Reading a nanobody interface with a GIY-YIG nuclease

The surface this nanobody covers, on a GIY-YIG nuclease family protein from Bacteroidota, includes a strand, nearby loops and helices bearing aromatic and positively charged side chains. Every structure and every change in binding here is computed, and none is confirmed by experiment.

Target: MPCFTYILFSTRLNLFYVGVTNNIEKRLIEHNKFASCFTSTGVPWTLLWSTSKTDRKSAERLESRLKNLTRKRKIEFMIKYKDGISQELSIKILNQLM

Starting nanobody: QVQLQESGGGLVQAGGSLRLSCAASGTILSSYHSGWYRQAPGKEREFVATIFPRDITNYADSVKGRFTISRDNAKNTVYLQMNSLKPEDTAVYYCAVGGDIINDWKYWGQGTQVTVSS

Modelled complex:
Amino acid sequence: MPCFTYILFSTRLNLFYVGVTNNIEKRLIEHNKFASCFTSTGVPWTLLWSTSKTDRKSAERLESRLKNLTRKRKIEFMIKYKDGISQELSIKILNQLM
Amino acid sequence: QVQLQESGGGLVQAGGSLRLSCAASGTILSSYHSGWYRQAPGKEREFVATIFPRDITNYADSVKGRFTISRDNAKNTVYLQMNSLKPEDTAVYYCAVGGDIINDWKYWGQGTQVTVSS
Repeated sequence: MPCFTYILFSTRLNLFYVGVTNNIEKRLIEHNKFASCFTSTGVPWTLLWSTSKTDRKSAERLESRLKNLTRKRKIEFMIKYKDGISQELSIKILNQLM
Repeated sequence: QVQLQESGGGLVQAGGSLRLSCAASGTILSSYHSGWYRQAPGKEREFVATIFPRDITNYADSVKGRFTISRDNAKNTVYLQMNSLKPEDTAVYYCAVGGDIINDWKYWGQGTQVTVSS
């Protein structure tokens, strides 16, 4: 089954969220509506980047790689693999974070 | 190398207070989220409190109004002030520090025991 690795950003916290899901749109709504007590502090979350993988294990391997990157390298990664950038706002955020 | 050292645990009677400390080296606490988790015997580790950059805080419902998380940037130390303690608060308390990813706690302390007697 296809799975997505995705990266969200909270301007409020200046922090990322990295995750895996079968349905990005549904997951983003959950993060922004009433996710957990922990992640609700960062609302609104903006989708910056995503990519599909053929299975969950492949998506989880990418998730682990991204979590091990420095902040600078995560930003460089998203810009290098620009097909994954989700929207014009995501580009603006990435440019400001550079 | 990041190191976290908890202190301040111990035995206290119900209704009492304790202050836990977590001194960090090898990281800057004001740049990342840090927090406290706890684990009672036979239970899963549970969230207690988090402090984020700009001193934004968040608490588990079970401790709201009784516990206060704070940070001293000069000492690079995060604190948990625990008031109105109950026997249900008995657990090993762990300090945790994240990085730039909110859902990735990179470093954990060794834990400090808090025991609340009735």

Numbering is sequential along each chain, not by an antibody scheme. Each round mutates the working design, the best nanobody so far, and is compared with it.

Round 1. Problem: Is I101->V harmful or helpful? Solution: Helpful, the prediction says, and it is kept. In CDR3, valine touches the same target residues as isoleucine: F16, Y17, V18, K67 and K74. The contacts do not explain the gain, though one less carbon may fit more comfortably.

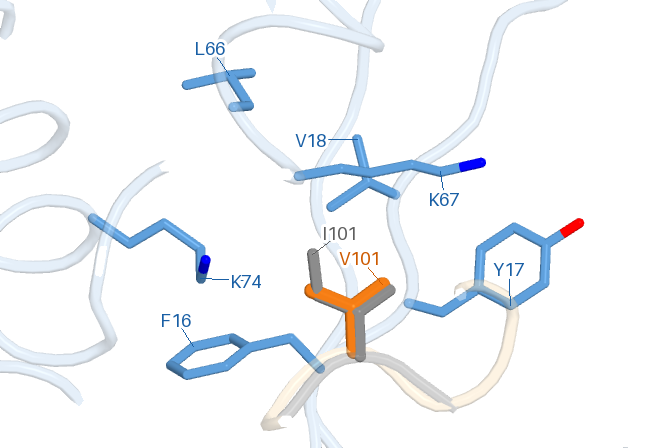
I101->V beside target F16, V18 and K74, with the old side chain gray, the new orange and target residues blue. In every panel, a dashed line is a polar contact in that particular model; some don't hold up in repeat predictions, and the text doesn't count them.

Round 2. Problem: Would N58->Y tighten or loosen the grip? Solution: Tighten it, as modelled, so it joins the working design. This CDR2 asparagine hydrogen-bonds to target T41 and the C37 backbone. Tyrosine gives up the T41 bond but bonds to the backbone of both S36 and C37, and its ring adds packing against S36 and F38, plausibly explaining the gain.

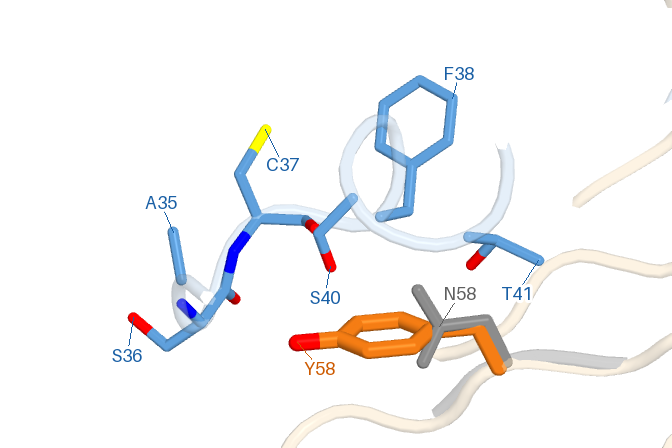
N58->Y beside target S36, C37, F38 and T41.

Round 3. Problem: True or false: V101->L + I102->N strengthens binding. Solution: False; predicted binding is far weaker, and no reliable pose emerges. Binder I102 normally nestles among target L15, Y17, F38, T39 and W45. Polar asparagine probably suits that largely hydrophobic patch poorly, but the two CDR3 mutations cannot be judged separately.

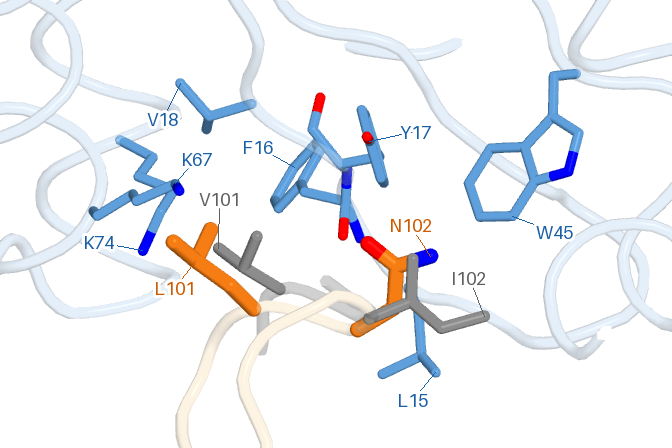
V101->L + I102->N near target F16, Y17 and W45.

Round 4. Problem: Would N103->F be a step backward? Solution: Yes, computed binding worsens. The CDR3 asparagine touches target Y17 and hydrogen-bonds to the V18 backbone. Phenylalanine lies against target F38 instead, while binder F47 and T50 lose touch with F38, suggesting that the ring crowds its neighbours.

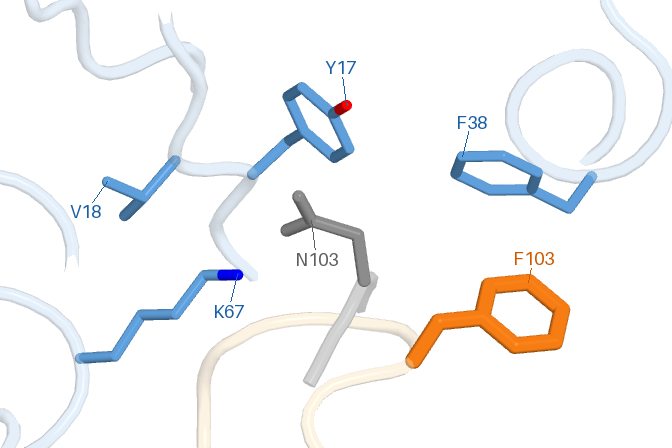
N103->F near target Y17, V18 and F38.

Round 5. Problem: Is the V101->A variant expected to keep, gain or lose binding? Solution: Likely to lose a great deal. Alanine retains target F16 but no longer reaches Y17, V18, K67 or K74, apparently leaving the site underfilled.

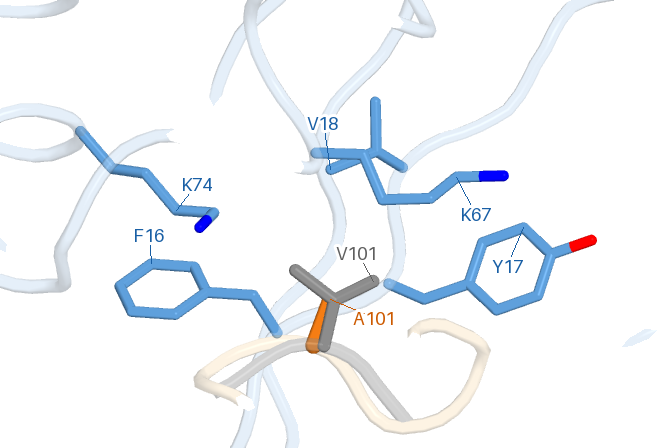
V101->A among target F16, Y17, V18, K67 and K74.

Round 6. Problem: T50->I + R54->Q: good idea or bad idea? Solution: Good idea; predicted affinity rises, and both CDR2 mutations are kept. Position 50 still rests on target F38, now with a greasier side chain. Position 54 trades a hydrogen bond to the target R12 backbone for one to the L13 backbone, packs against L13, and sheds a positive charge near R12. Either mutation could be responsible.

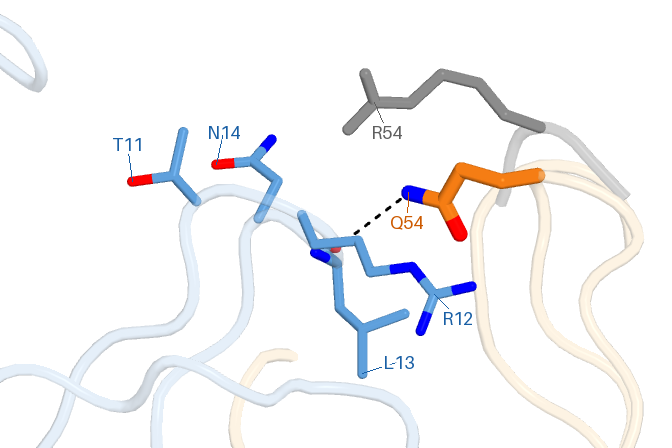
R54->Q beside target R12 and L13.

Round 7. Problem: Is F52->M + I102->F harmful or helpful? Solution: Very harmful, by prediction, with no trustworthy pose. The pair removes the CDR2 ring that covers target L13, L15 and T41 and puts a bulky ring where binder I102 fits. Lost packing, crowding or both may be at fault.

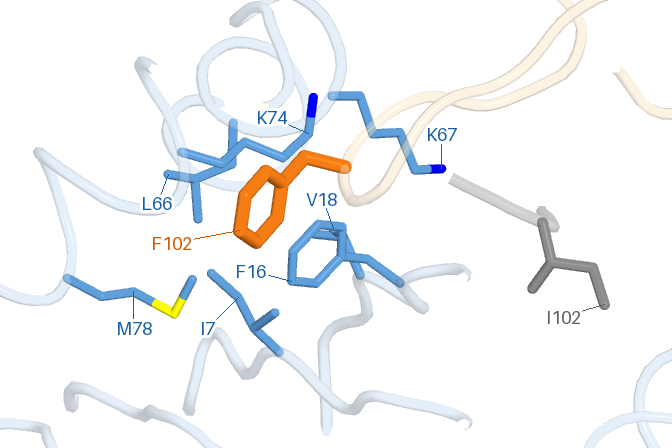
I102->F laid onto the earlier design's pose, near target F16, V18 and K67.

Round 8. Problem: Would Y58->V tighten or loosen the grip? Solution: Loosen it greatly, in the model. Valine still touches target C37 and F38 but loses the T41 contact and the hydrogen bond to the S36 backbone. Asparagine and tyrosine both bond to this stretch of backbone, so a polar group with enough reach seems important.

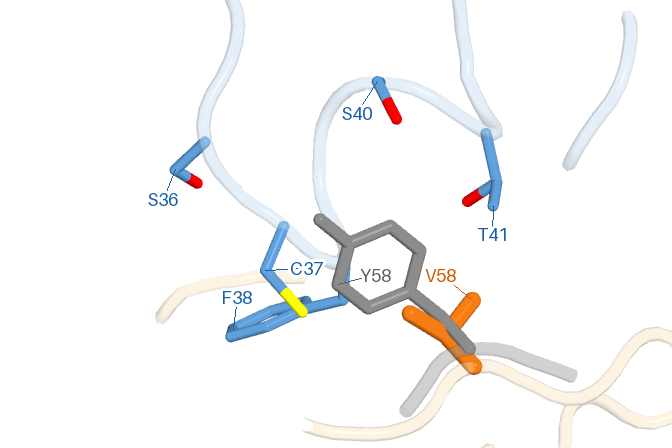
Y58->V beside target S36, C37, F38 and T41.

Round 9. Problem: True or false: D104->G strengthens binding. Solution: False; computed binding falls sharply, and no dependable pose is found. The aspartate lies against target K67. Glycine removes that contact and a negative charge, and may also make CDR3 too flexible.

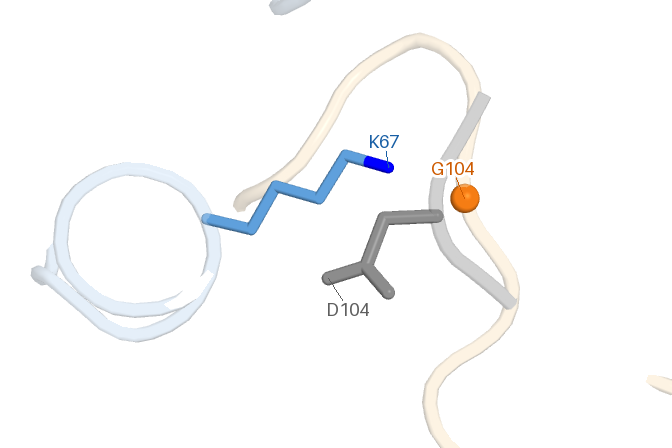
D104->G laid onto the earlier design's pose, beside target K67.

Round 10. Problem: Would V101->H be a step backward? Solution: Yes, a large one in predicted binding. Histidine gains a hydrogen bond to target K74 but loses Y17. A polar ring seems a poor substitute for valine's compact hydrocarbon.

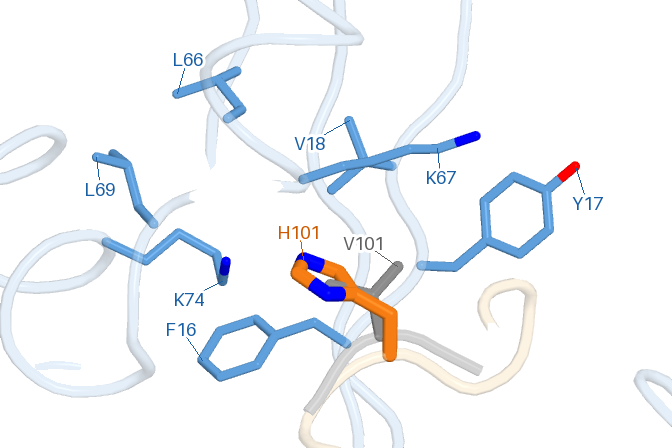
V101->H among target F16, Y17, V18 and K74.

Round 11. Problem: Is the V101->F variant expected to keep, gain or lose binding? Solution: Likely to lose heavily. Phenylalanine keeps all of valine's partners and adds target L66, so the contacts alone do not explain it. The ring may simply be too large for the space.

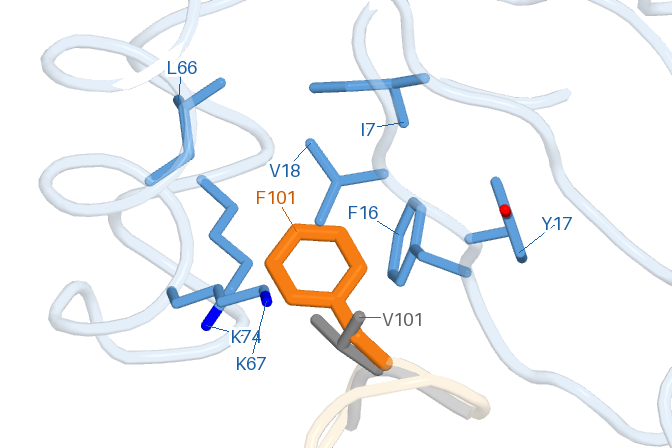
V101->F among target F16, V18, L66 and K67.

Round 12. Problem: N103->D: good idea or bad idea? Solution: Neither, really. Predicted binding holds steady, and the working design stays. Similar in shape to asparagine, aspartate keeps target Y17 and adds F38 but loses the hydrogen bond to the V18 backbone. That bond appears dispensable, so size may better explain round 4.

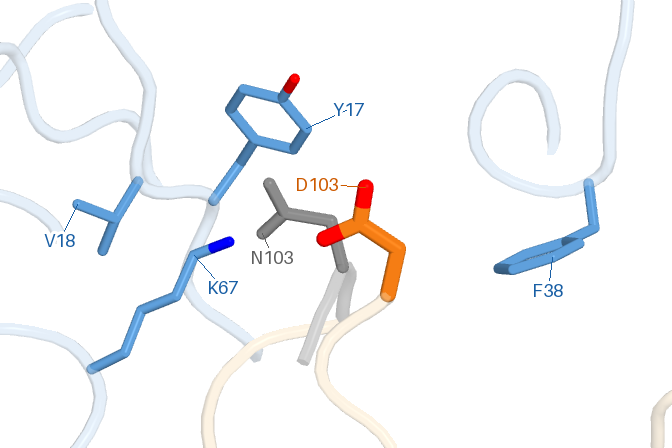
N103->D near target Y17, V18 and F38.

Round 13. Problem: Is H33->Y harmful or helpful? Solution: Neither, according to the prediction, and it is not kept. Either ring at this CDR1 position leans on target L15. Elsewhere, binder N103 shifts from target Y17 and V18 to F38, and binder D100 loses its salt bridge to R71, with little net effect.

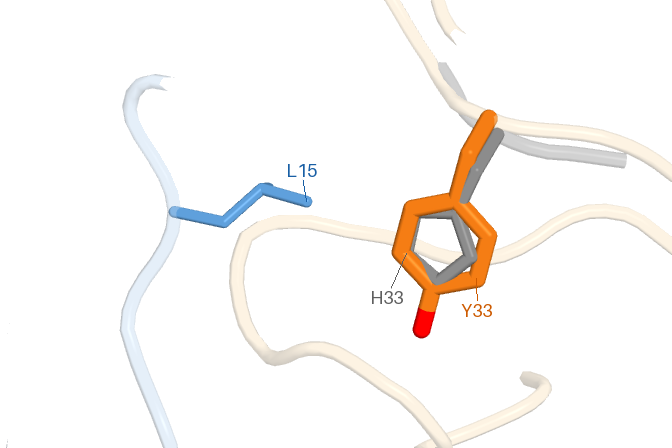
H33->Y beside target L15.

Round 14. Problem: Would N103->L + D104->E tighten or loosen the grip? Solution: Loosen it severely, as computed. Leucine swaps target Y17 and V18 for F38, and glutamate forms a salt bridge with target K67. Meanwhile binder V101 loses Y17 and K67, hinting that the larger pair displaces CDR3, though neither mutation can be singled out.

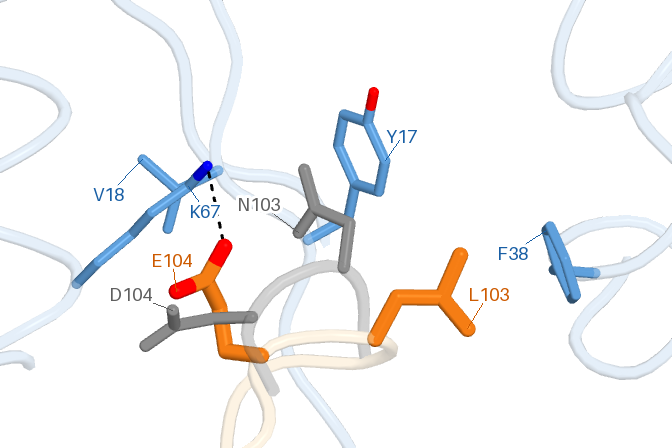
N103->L + D104->E near target Y17, F38 and K67.

Round 15. Problem: True or false: D100->K + W105->Y strengthens binding. Solution: False; predicted binding is much weaker, with no credible pose. In CDR3, D100 normally forms a salt bridge with target R71, and W105 rests on target F38. Lysine would bring like charges together and tyrosine offers a smaller ring; either could hurt.

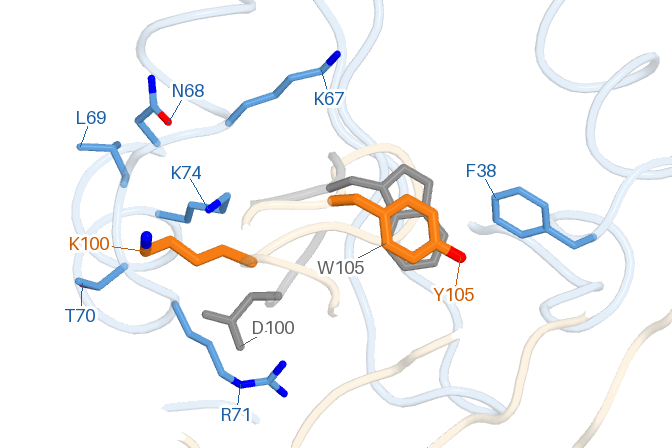
D100->K + W105->Y near target F38, R71 and K74.

Round 16. Problem: Would F52->H be a step backward? Solution: Yes, modelled binding worsens. Histidine keeps target L13 and T41 and gains a hydrogen bond to T41, but loses L15, while binder Q54 loses its bond to the L13 backbone. These leucines seem to prefer a nonpolar ring.

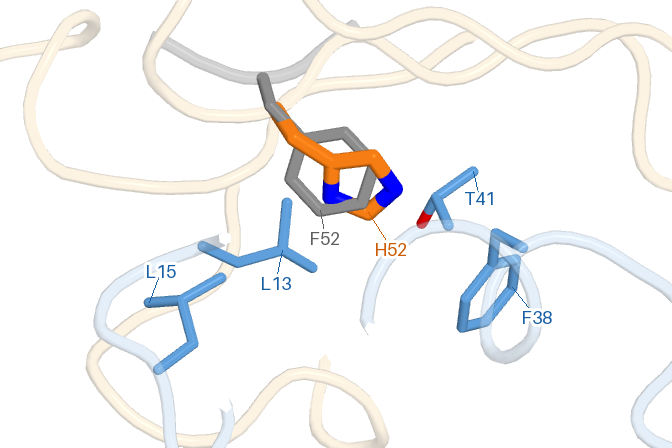
F52->H beside target L13, L15 and T41.

The best design overall comes from round 6 and carries T50->I + R54->Q + N58->Y + I101->V. It is predicted to bind far better than the start, with a confidently modelled interface.

Final nanobody: QVQLQESGGGLVQAGGSLRLSCAASGTILSSYHSGWYRQAPGKEREFVAIIFPQDITYYADSVKGRFTISRDNAKNTVYLQMNSLKPEDTAVYYCAVGGDVINDWKYWGQGTQVTVSS

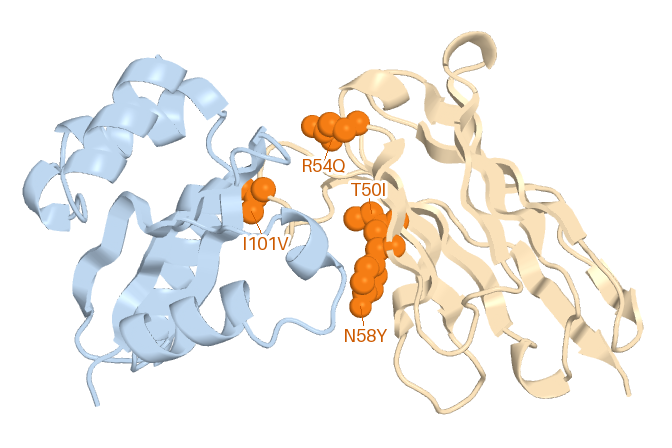
The final complex, with the target pale blue, the binder pale orange and side chains that differ from the start as orange spheres.

What does this target want? The predictions favor a CDR3 whose backbone hydrogen-bonds to target F16 through positions 100 and 102, with compact valine at 101 and isoleucine at 102, although 102 is only tested in pairs. They favor a small polar residue at 103 and retaining binder D100 and D104 beside target R71 and K67. In CDR2, they favor phenylalanine at 52 over the target's leucines, tyrosine at 58 reaching the target S36 backbone, and I50 together with Q54. Target F38 is flanked by hydrophobic binder residues, including F47, I50 and W105.

The predictions argue against alanine or rings at 101, phenylalanine at 103, glycine at 104, valine at 58 and histidine at 52. At this surface, an added hydrogen bond or salt bridge does not appear to make up for a poorer fit.